Substitution series for a nanobody designed against a DUF4258 domain-containing protein

The target is a DUF4258 domain-containing protein from the Patescibacteria group.

Target sequence: MKILTWTKHSKAKMRQHGLSESRVKRVINHPKRVEEGIADKTVALMQPAGTTKHPYEVWVMLQDTAKRRNIVSAWRYPGKTKSGEPLPPEILREFQSAPRF

Starting nanobody (VHH) sequence, numbered sequentially along the chain: QVQLVESGGGLVQPGGSLRLSCAASGFDFEESGINWVRQPPGKGLEWVSGITPQVNFETYADSVEGRFTIIRDNDKKMVYLQMTSLKTEDTAVYYCAREVDFDDDSGTPKFEVEGQGTQVTVSS

In silico complex, binder last:
């Protein structure tokens, strides 16, 4: 891993969604789903979470530079998404609202 | 019927290199994330590296970042761990494993070790 850095936007999102740095690092190290094709060198990573009855997903968006991995956003999405299907508008808005480097 | 068979370990000196292999069968390999975990002498399992299905997103523990490379070959149903700049603290039995599905809010992975592992010994 490169050195992790945390943007002001990501810290604000983490506070809003009750996500610790540890929780975000676990998504980064153990993602179940990765989406790319957004801004240059940007990926969104996901872990499913919650219970079968109350599922949600934890998403983390990062952008790599040569020396750093910038965590640019993180959020909880209430529900389950499927690989290969279009992402819900809520998630697409997160991709577009995060700062880029 | 799930099988993950590790090979390629050996004795090397510090600074040396090895390439470990993991042969997979009995599951939908192309839809599965594969990880390397290791067990140093007298210690528990420690996660080393992972690679996701589909986009081949590579992940590394801080202790091996920049020295190890994980590689997936879907045609051969193989995962490799290319290790360079080996250190004595890399001495361990290495296993490849699939993650067990998350069933709680922690996001802490659990790994099912299916194979016997392959011994890597780094000693001067």
């Amino acid at each position: 891993m490169k050195i992790l850095t945390w943007t002001k936007h990501s810290k604000a999102k983490m506070r809003q969604h009750g996500l610790s740095e540890s929780r975000v690092k676990r998504v980064i190290n153990h993602p179940k789903r990765v989406e790319e094709g957004i801004a240059d060198k940007t990926v969104a990573l996901m872990q499913p979470a919650g219970t079968t009855k109350h599922p949600y997903e934890v998403w983390v968006m990062l952008q790599d530079t040569a020396k750093r991995r910038n965590i640019v956003s993180a959020w909880r999405y209430p529900g389950k998404t499927k690989s290969g299907e279009p992402l819900p508008p809520e998630i697409l808005r997160e991709f577009q609202s995060a700062p880029r480097f | 019927q799930v099988q993950l068979v590790e090979s390629g370990g050996g004795l090397v000196q510090p600074g040396g290199s090895l390439r470990l292999s993991c042969a997979a069968s009995g599951f939908d390999f192309e839809e599965s994330g594969i990880n390397w975990v290791r067990q140093p002498p007298g210690k528990g399992l420690e996660w080393v590296s992972g690679i996701t299905p589909q986009v081949n997103f590579e992940t590394y523990a801080d202790s091996v970042e920049g020295r190890f490379t994980i590689i997936r070959d879907n045609d051969k149903k193989m995962v490799y761990l290319q290790m360079t700049s080996l250190k004595t603290e890399d001495t361990a039995v290495y296993y490849c494993a699939r993650e067990v599905d998350f069933d709680d809010d922690s996001g802490t992975p659990k790994f099912e070790v299916e194979g016997q592992g392959t011994q890597v010994t780094v000693s001067s």

All structures and effects on binding described here are computational predictions, and none has been tested by experiment.

1. T59→L is predicted to be harmful. Binder T59 rests against target N29 and hydrogen bonds to its backbone, whereas the variant cannot be placed reliably on the target. Leucine is larger and has no hydroxyl, so the likely cause is loss of the hydrogen bond, crowding or both. The starting design remains the parent sequence.

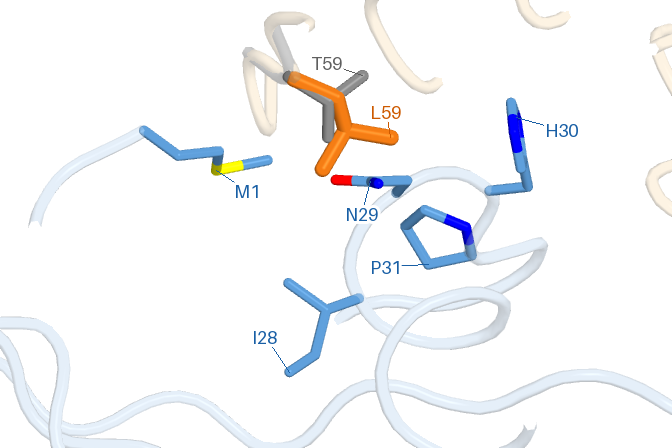
T59→L, with the variant laid onto the parent pose, showing the old side chain in gray, the new one in orange and target M1, I28, N29, H30 and P31 in blue. These views use one predicted model apiece and draw its polar contacts as dashes; only those that persist from model to model count as bonds in the text.

2. F57→V is expected to reduce affinity and is not kept. The binder's F57 ring covers a nonpolar patch formed by target P31, V34, V43 and L45. With valine, no convincing binding mode emerges. Although also hydrophobic, valine is probably too short to span this surface.

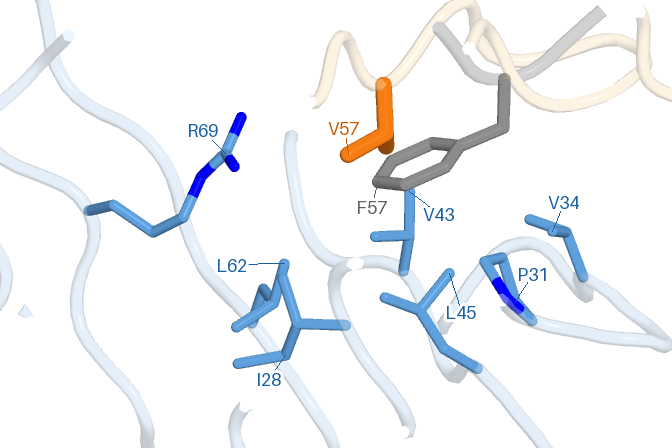
F57→V among target I28, P31, V34, V43, L45, L62 and R69.

3. G107→Y/T108→Y is computed to be unfavorable, leaving the parent sequence unchanged. The backbone of binder G107 hydrogen bonds to target Q47, while binder T108 only grazes target R26. The variant's position on the target is uncertain. Adjacent bulky rings may keep this loop from approaching closely, but their separate effects are unknown.

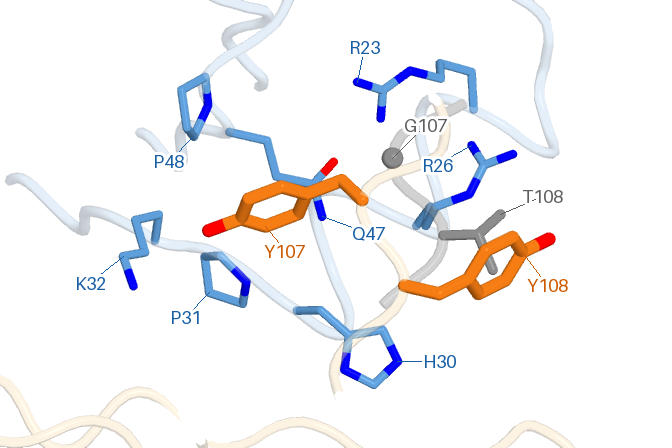
G107→Y/T108→Y with target residues including R23, R26, H30 and Q47.

4. The F102→H/P109→A variant is expected to be a weaker binder and is set aside. In the parent sequence, F102 lies against target Q47 and P109 against target H30; the variant yields no dependable complex. Histidine is more polar than phenylalanine, and alanine lacks the backbone restraint of proline, so either substitution could loosen the loop's fit.

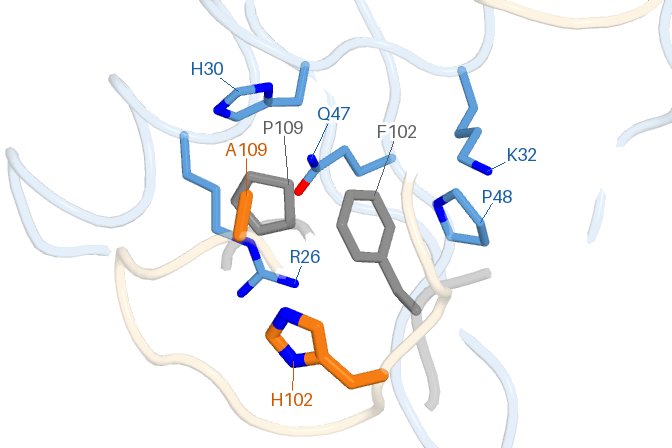
F102→H/P109→A beside target R26, H30, K32, Q47 and P48.

5. D104→G is predicted to be helpful, and the variant becomes the parent sequence. Binder D104 makes only marginal contact with target A49 and G50, whereas G104 forms a main-chain hydrogen bond with the backbone of target G50. Glycine's small size and flexibility plausibly let the two backbones meet. The salt bridge between binder D101 and target K32 disappears, which suggests that it is dispensable.

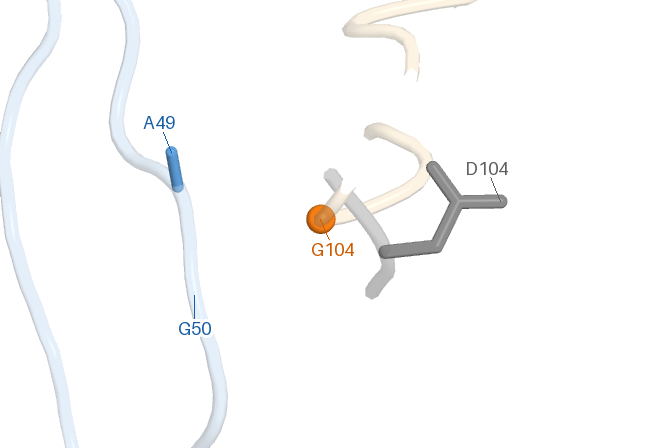
D104→G next to target A49 and G50.

6. V55→Y/G107→A is computed to be strongly unfavorable and is dropped. Binder V55 normally sits against target V34 and E36, and the binder's G107 backbone bonds to target Q47. The variant has no well-defined placement. Tyrosine may be too large for the first site, or even a methyl group may disturb the loop at the second; the pair does not distinguish these possibilities.

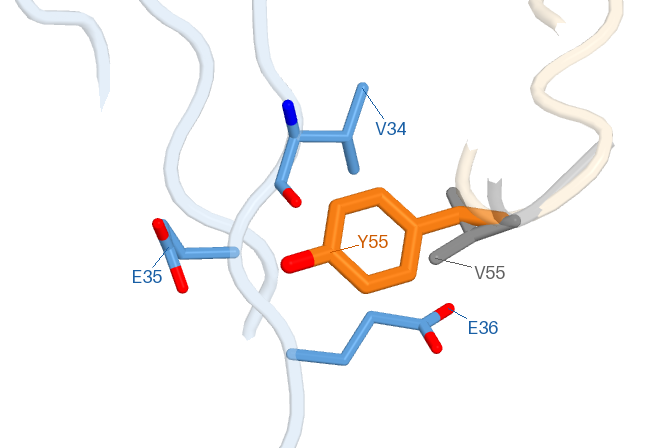
V55→Y near target V34, E35 and E36, with the variant laid onto the parent pose.

7. F102→H/G104→I is expected to reduce affinity, so the parent sequence stands. In this parent, binder F102 nestles among target H30, K32, Q47 and P48, and binder G104 bonds to the backbone of target G50. The variant's modeled complex is too uncertain to interpret. A more polar ring could weaken the packing, and a branched isoleucine could disfavor the conformation that glycine allows.

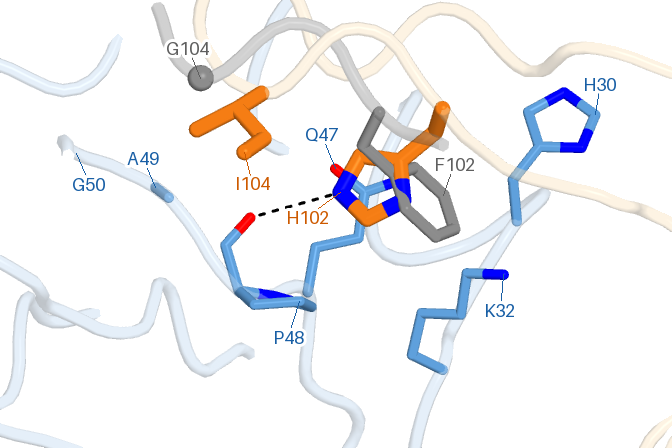
F102→H/G104→I with target H30, K32, Q47, P48, A49 and G50.

8. Q54→K/F57→Y is expected to enhance affinity, and both substitutions are carried forward. Binder Q54 has no persistent partner, but K54 hydrogen bonds to target S83. Binder Y57 preserves the ring's packing against target P31, V34 and L45, contacts L62 in place of V43, and adds hydrogen bonds to target R69 and the I28 backbone. Tyrosine appears to suit a nonpolar patch with polar groups at its rim, although either substitution could account for the gain.

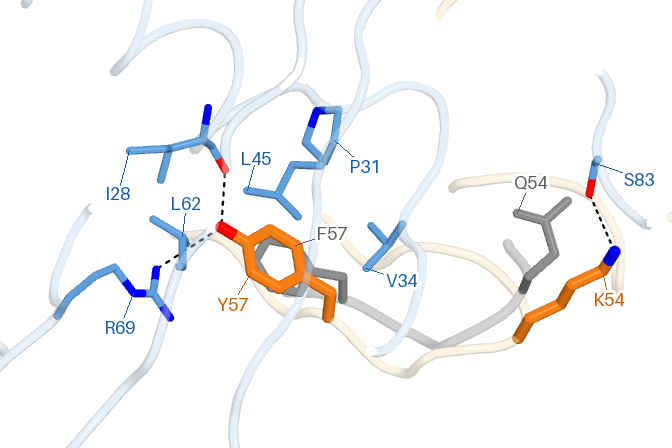
Q54→K/F57→Y with target residues including I28, V34, L62, R69 and S83.

9. K54→N/V55→H is predicted to be harmless but no improvement, and it is not adopted. Binder position 54 exchanges its hydrogen bond to target S83 for one to the backbone of target V34. Binder H55 also bonds to that backbone while keeping valine's contacts with target V34 and E36. The new polar interactions may only offset the lost bond and the cost of displacing water.

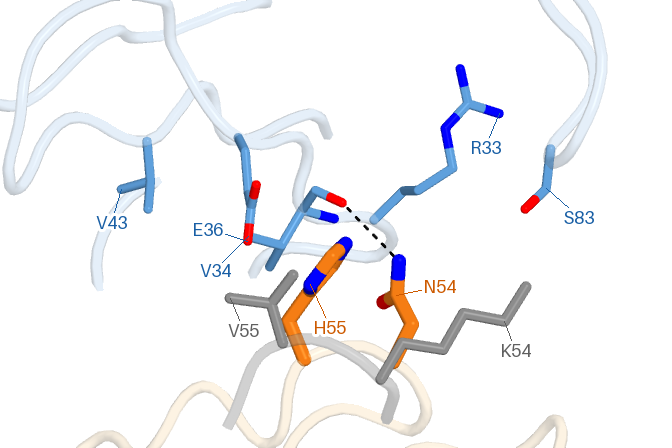
K54→N/V55→H alongside target R33, V34, E36, V43 and S83.

10. F102→K is predicted to be very harmful, and phenylalanine is retained. The substitution removes the binder ring that lies among target H30, K32, Q47 and P48, and no reliable bound arrangement remains. A flexible lysine probably cannot replace that broad, flat surface, and its positive charge may be repelled by target K32.

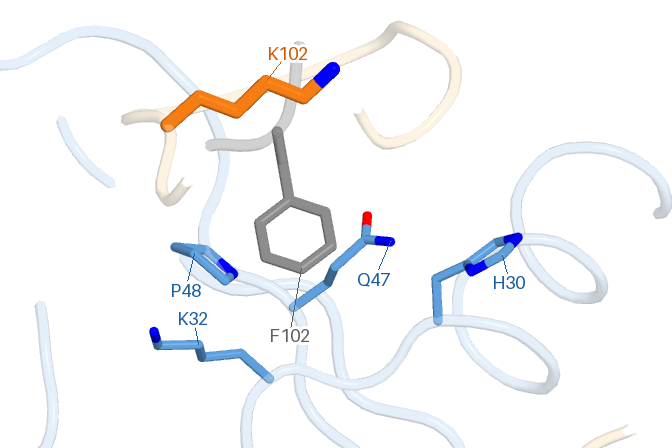
F102→K near target H30, K32, Q47 and P48, with the variant laid onto the parent pose.

11. Y57→W is computed to be roughly neutral, so tyrosine stays in the parent sequence. Binder W57 still hydrogen bonds to the backbone of target I28 and covers target P31, V34, L45 and L62. It also reaches target V43, and it leans on target R69 instead of hydrogen bonding to it. Nearby, binder T52 gains contact with target P31. The patch seems to accept a larger ring, with extra packing perhaps balancing the lost bond.

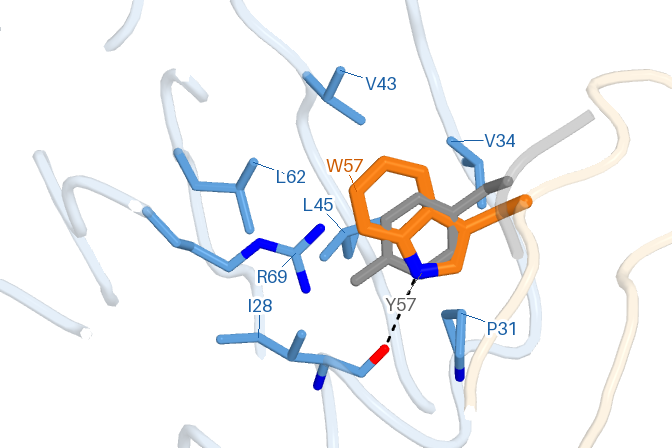
Y57→W among target I28, P31, V34, V43, L45, L62 and R69.

12. With Y57→F/G107→I, the nanobody is expected to be a much weaker binder, and neither substitution is kept. Binder position 57 loses the hydroxyl that can bond to target I28 and R69, while position 107 gains a bulky side chain where its backbone meets target Q47. The variant finds no trustworthy pose. Because F57 supports a defined interface in earlier parents, isoleucine is the likelier main cause, though it is not tested alone.

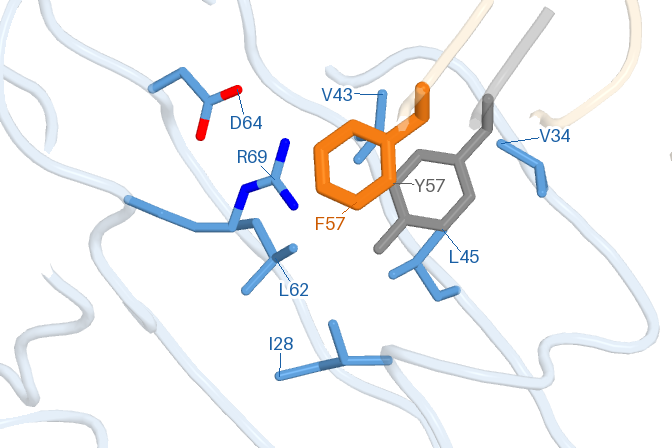
Y57→F with target residues including I28, V34, L45, L62 and R69.

13. D105→S/P109→V is computed to be unfavorable and is discarded. The backbone of binder D105 hydrogen bonds to target R23, whereas S105 makes no lasting contact. Binder V109 touches target H30 as proline does, and binder F111 joins it there. However, binder F102 loses contact with H30, and the bond from binder G104 to target G50 is broken. This pattern suggests a shift of the loop, which either substitution could cause.

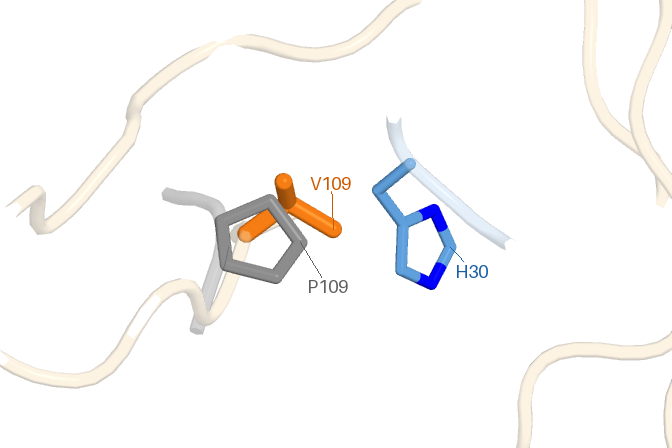
P109→V beside target H30.

14. G33→N/E99→D is predicted to be helpful and gives the new parent sequence. Binder G33 has no consistent contact, but N33 hydrogen bonds to the backbone at target P31 and K32. Binder D99, like E99, only brushes those residues. The contacts point to the asparagine amide, which is well suited to pairing with exposed backbone, although the shorter acid at position 99 may also contribute.

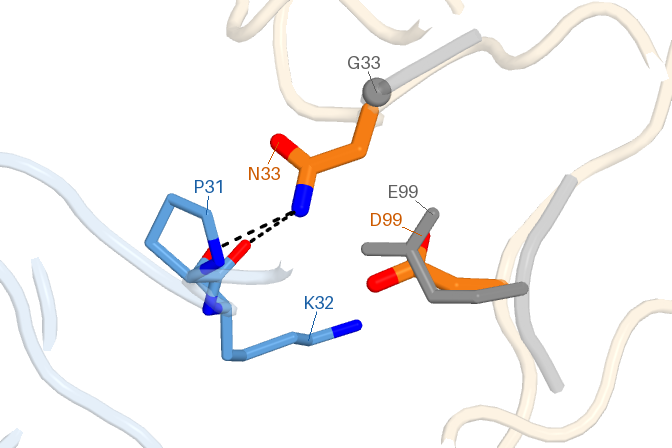
G33→N/E99→D next to target P31 and K32.

15. V55→G/D105→S is expected to reduce affinity and is not carried forward. Glycine at binder position 55 gives up valine's packing against target V34 and E36, while binder S105 keeps the backbone hydrogen bond to target R23. Binder N56 now touches and hydrogen bonds to target E36, apparently without making up the difference. Lost packing is the most visible explanation, but a cost from serine cannot be excluded.

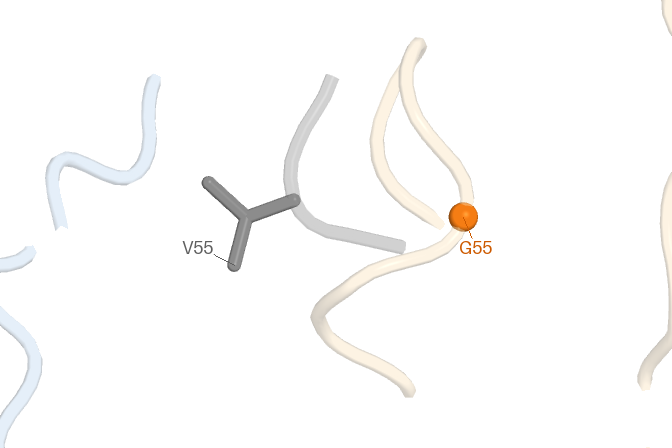
V55→G, with the parent binder laid onto the variant's pose and no target residue close enough to be drawn.

16. F102→M is computed to be unfavorable, and the parent sequence is kept. Binder M102 holds none of phenylalanine's contacts with target H30, K32, Q47 and P48. Binder D105 gains hydrogen bonds to target Y56 and the G50 backbone and also lies against Y56, but this does not appear to compensate. As methionine is nonpolar too, the shape and rigidity of the ring probably matter in addition to its hydrophobicity.

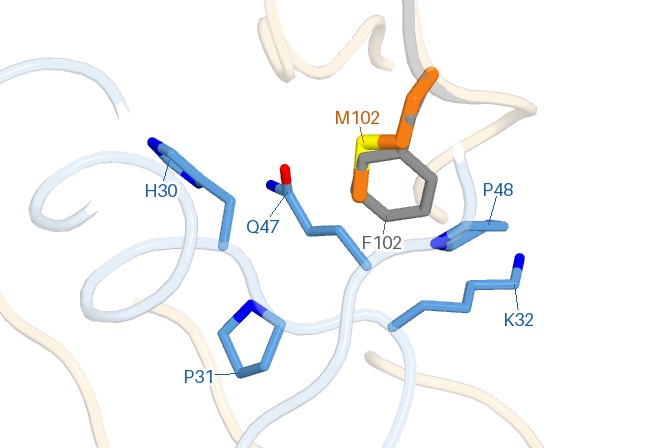
F102→M with target H30, P31, K32, Q47 and P48.

The best design in the series is variant 14, which carries G33→N/Q54→K/F57→Y/E99→D/D104→G. It is expected to be a much stronger binder than the starting design, and its interface is modeled with confidence.

Final nanobody sequence: QVQLVESGGGLVQPGGSLRLSCAASGFDFEESNINWVRQPPGKGLEWVSGITPKVNYETYADSVEGRFTIIRDNDKKMVYLQMTSLKTEDTAVYYCARDVDFDGDSGTPKFEVEGQGTQVTVSS

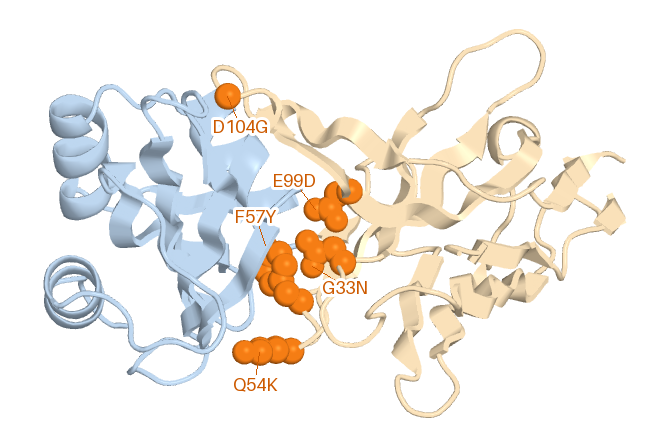
The whole final complex, with the target in pale blue, the binder in pale orange and the side chains that differ from the start as orange spheres.

The predictions favor a binder with aromatic side chains at positions 57 and 102. Position 57 covers the nonpolar patch of target P31, V34, V43, L45 and L62. Tyrosine and tryptophan, which also bond to the target's I28 backbone, fare about equally, whereas valine fares worse than phenylalanine. Position 102 favors phenylalanine against target H30, K32, Q47 and P48. Methionine and especially lysine are disfavored there, as are both double variants containing H102. Further packing comes from binder W47 on target N29 and H30, binder P109 on H30, and binder T52 and V55 on target V34. Histidine at position 55 is tolerated alongside N54, while the double variants with glycine or tyrosine there fall behind.

Around this core, the predictions favor small or polar residues that make hydrogen bonds involving backbone. Binder T59 and N33 reach the target's main chain at N29 and at P31 and K32, respectively, and leucine is a poor replacement for T59. The backbone of binder G104, D105, S106 and G107 meets target G50, R23, R26 and Q47, in that order. Glycine is preferred at position 104 and probably at 107, where every replacement is unfavorable but is accompanied by another substitution. The bonds from binder K54 to target S83 and binder Y57 to target R69 are absent from the final model and seem less dependable. Overall, the models favor keeping the aromatic rings and avoiding added bulk at the loop's glycines.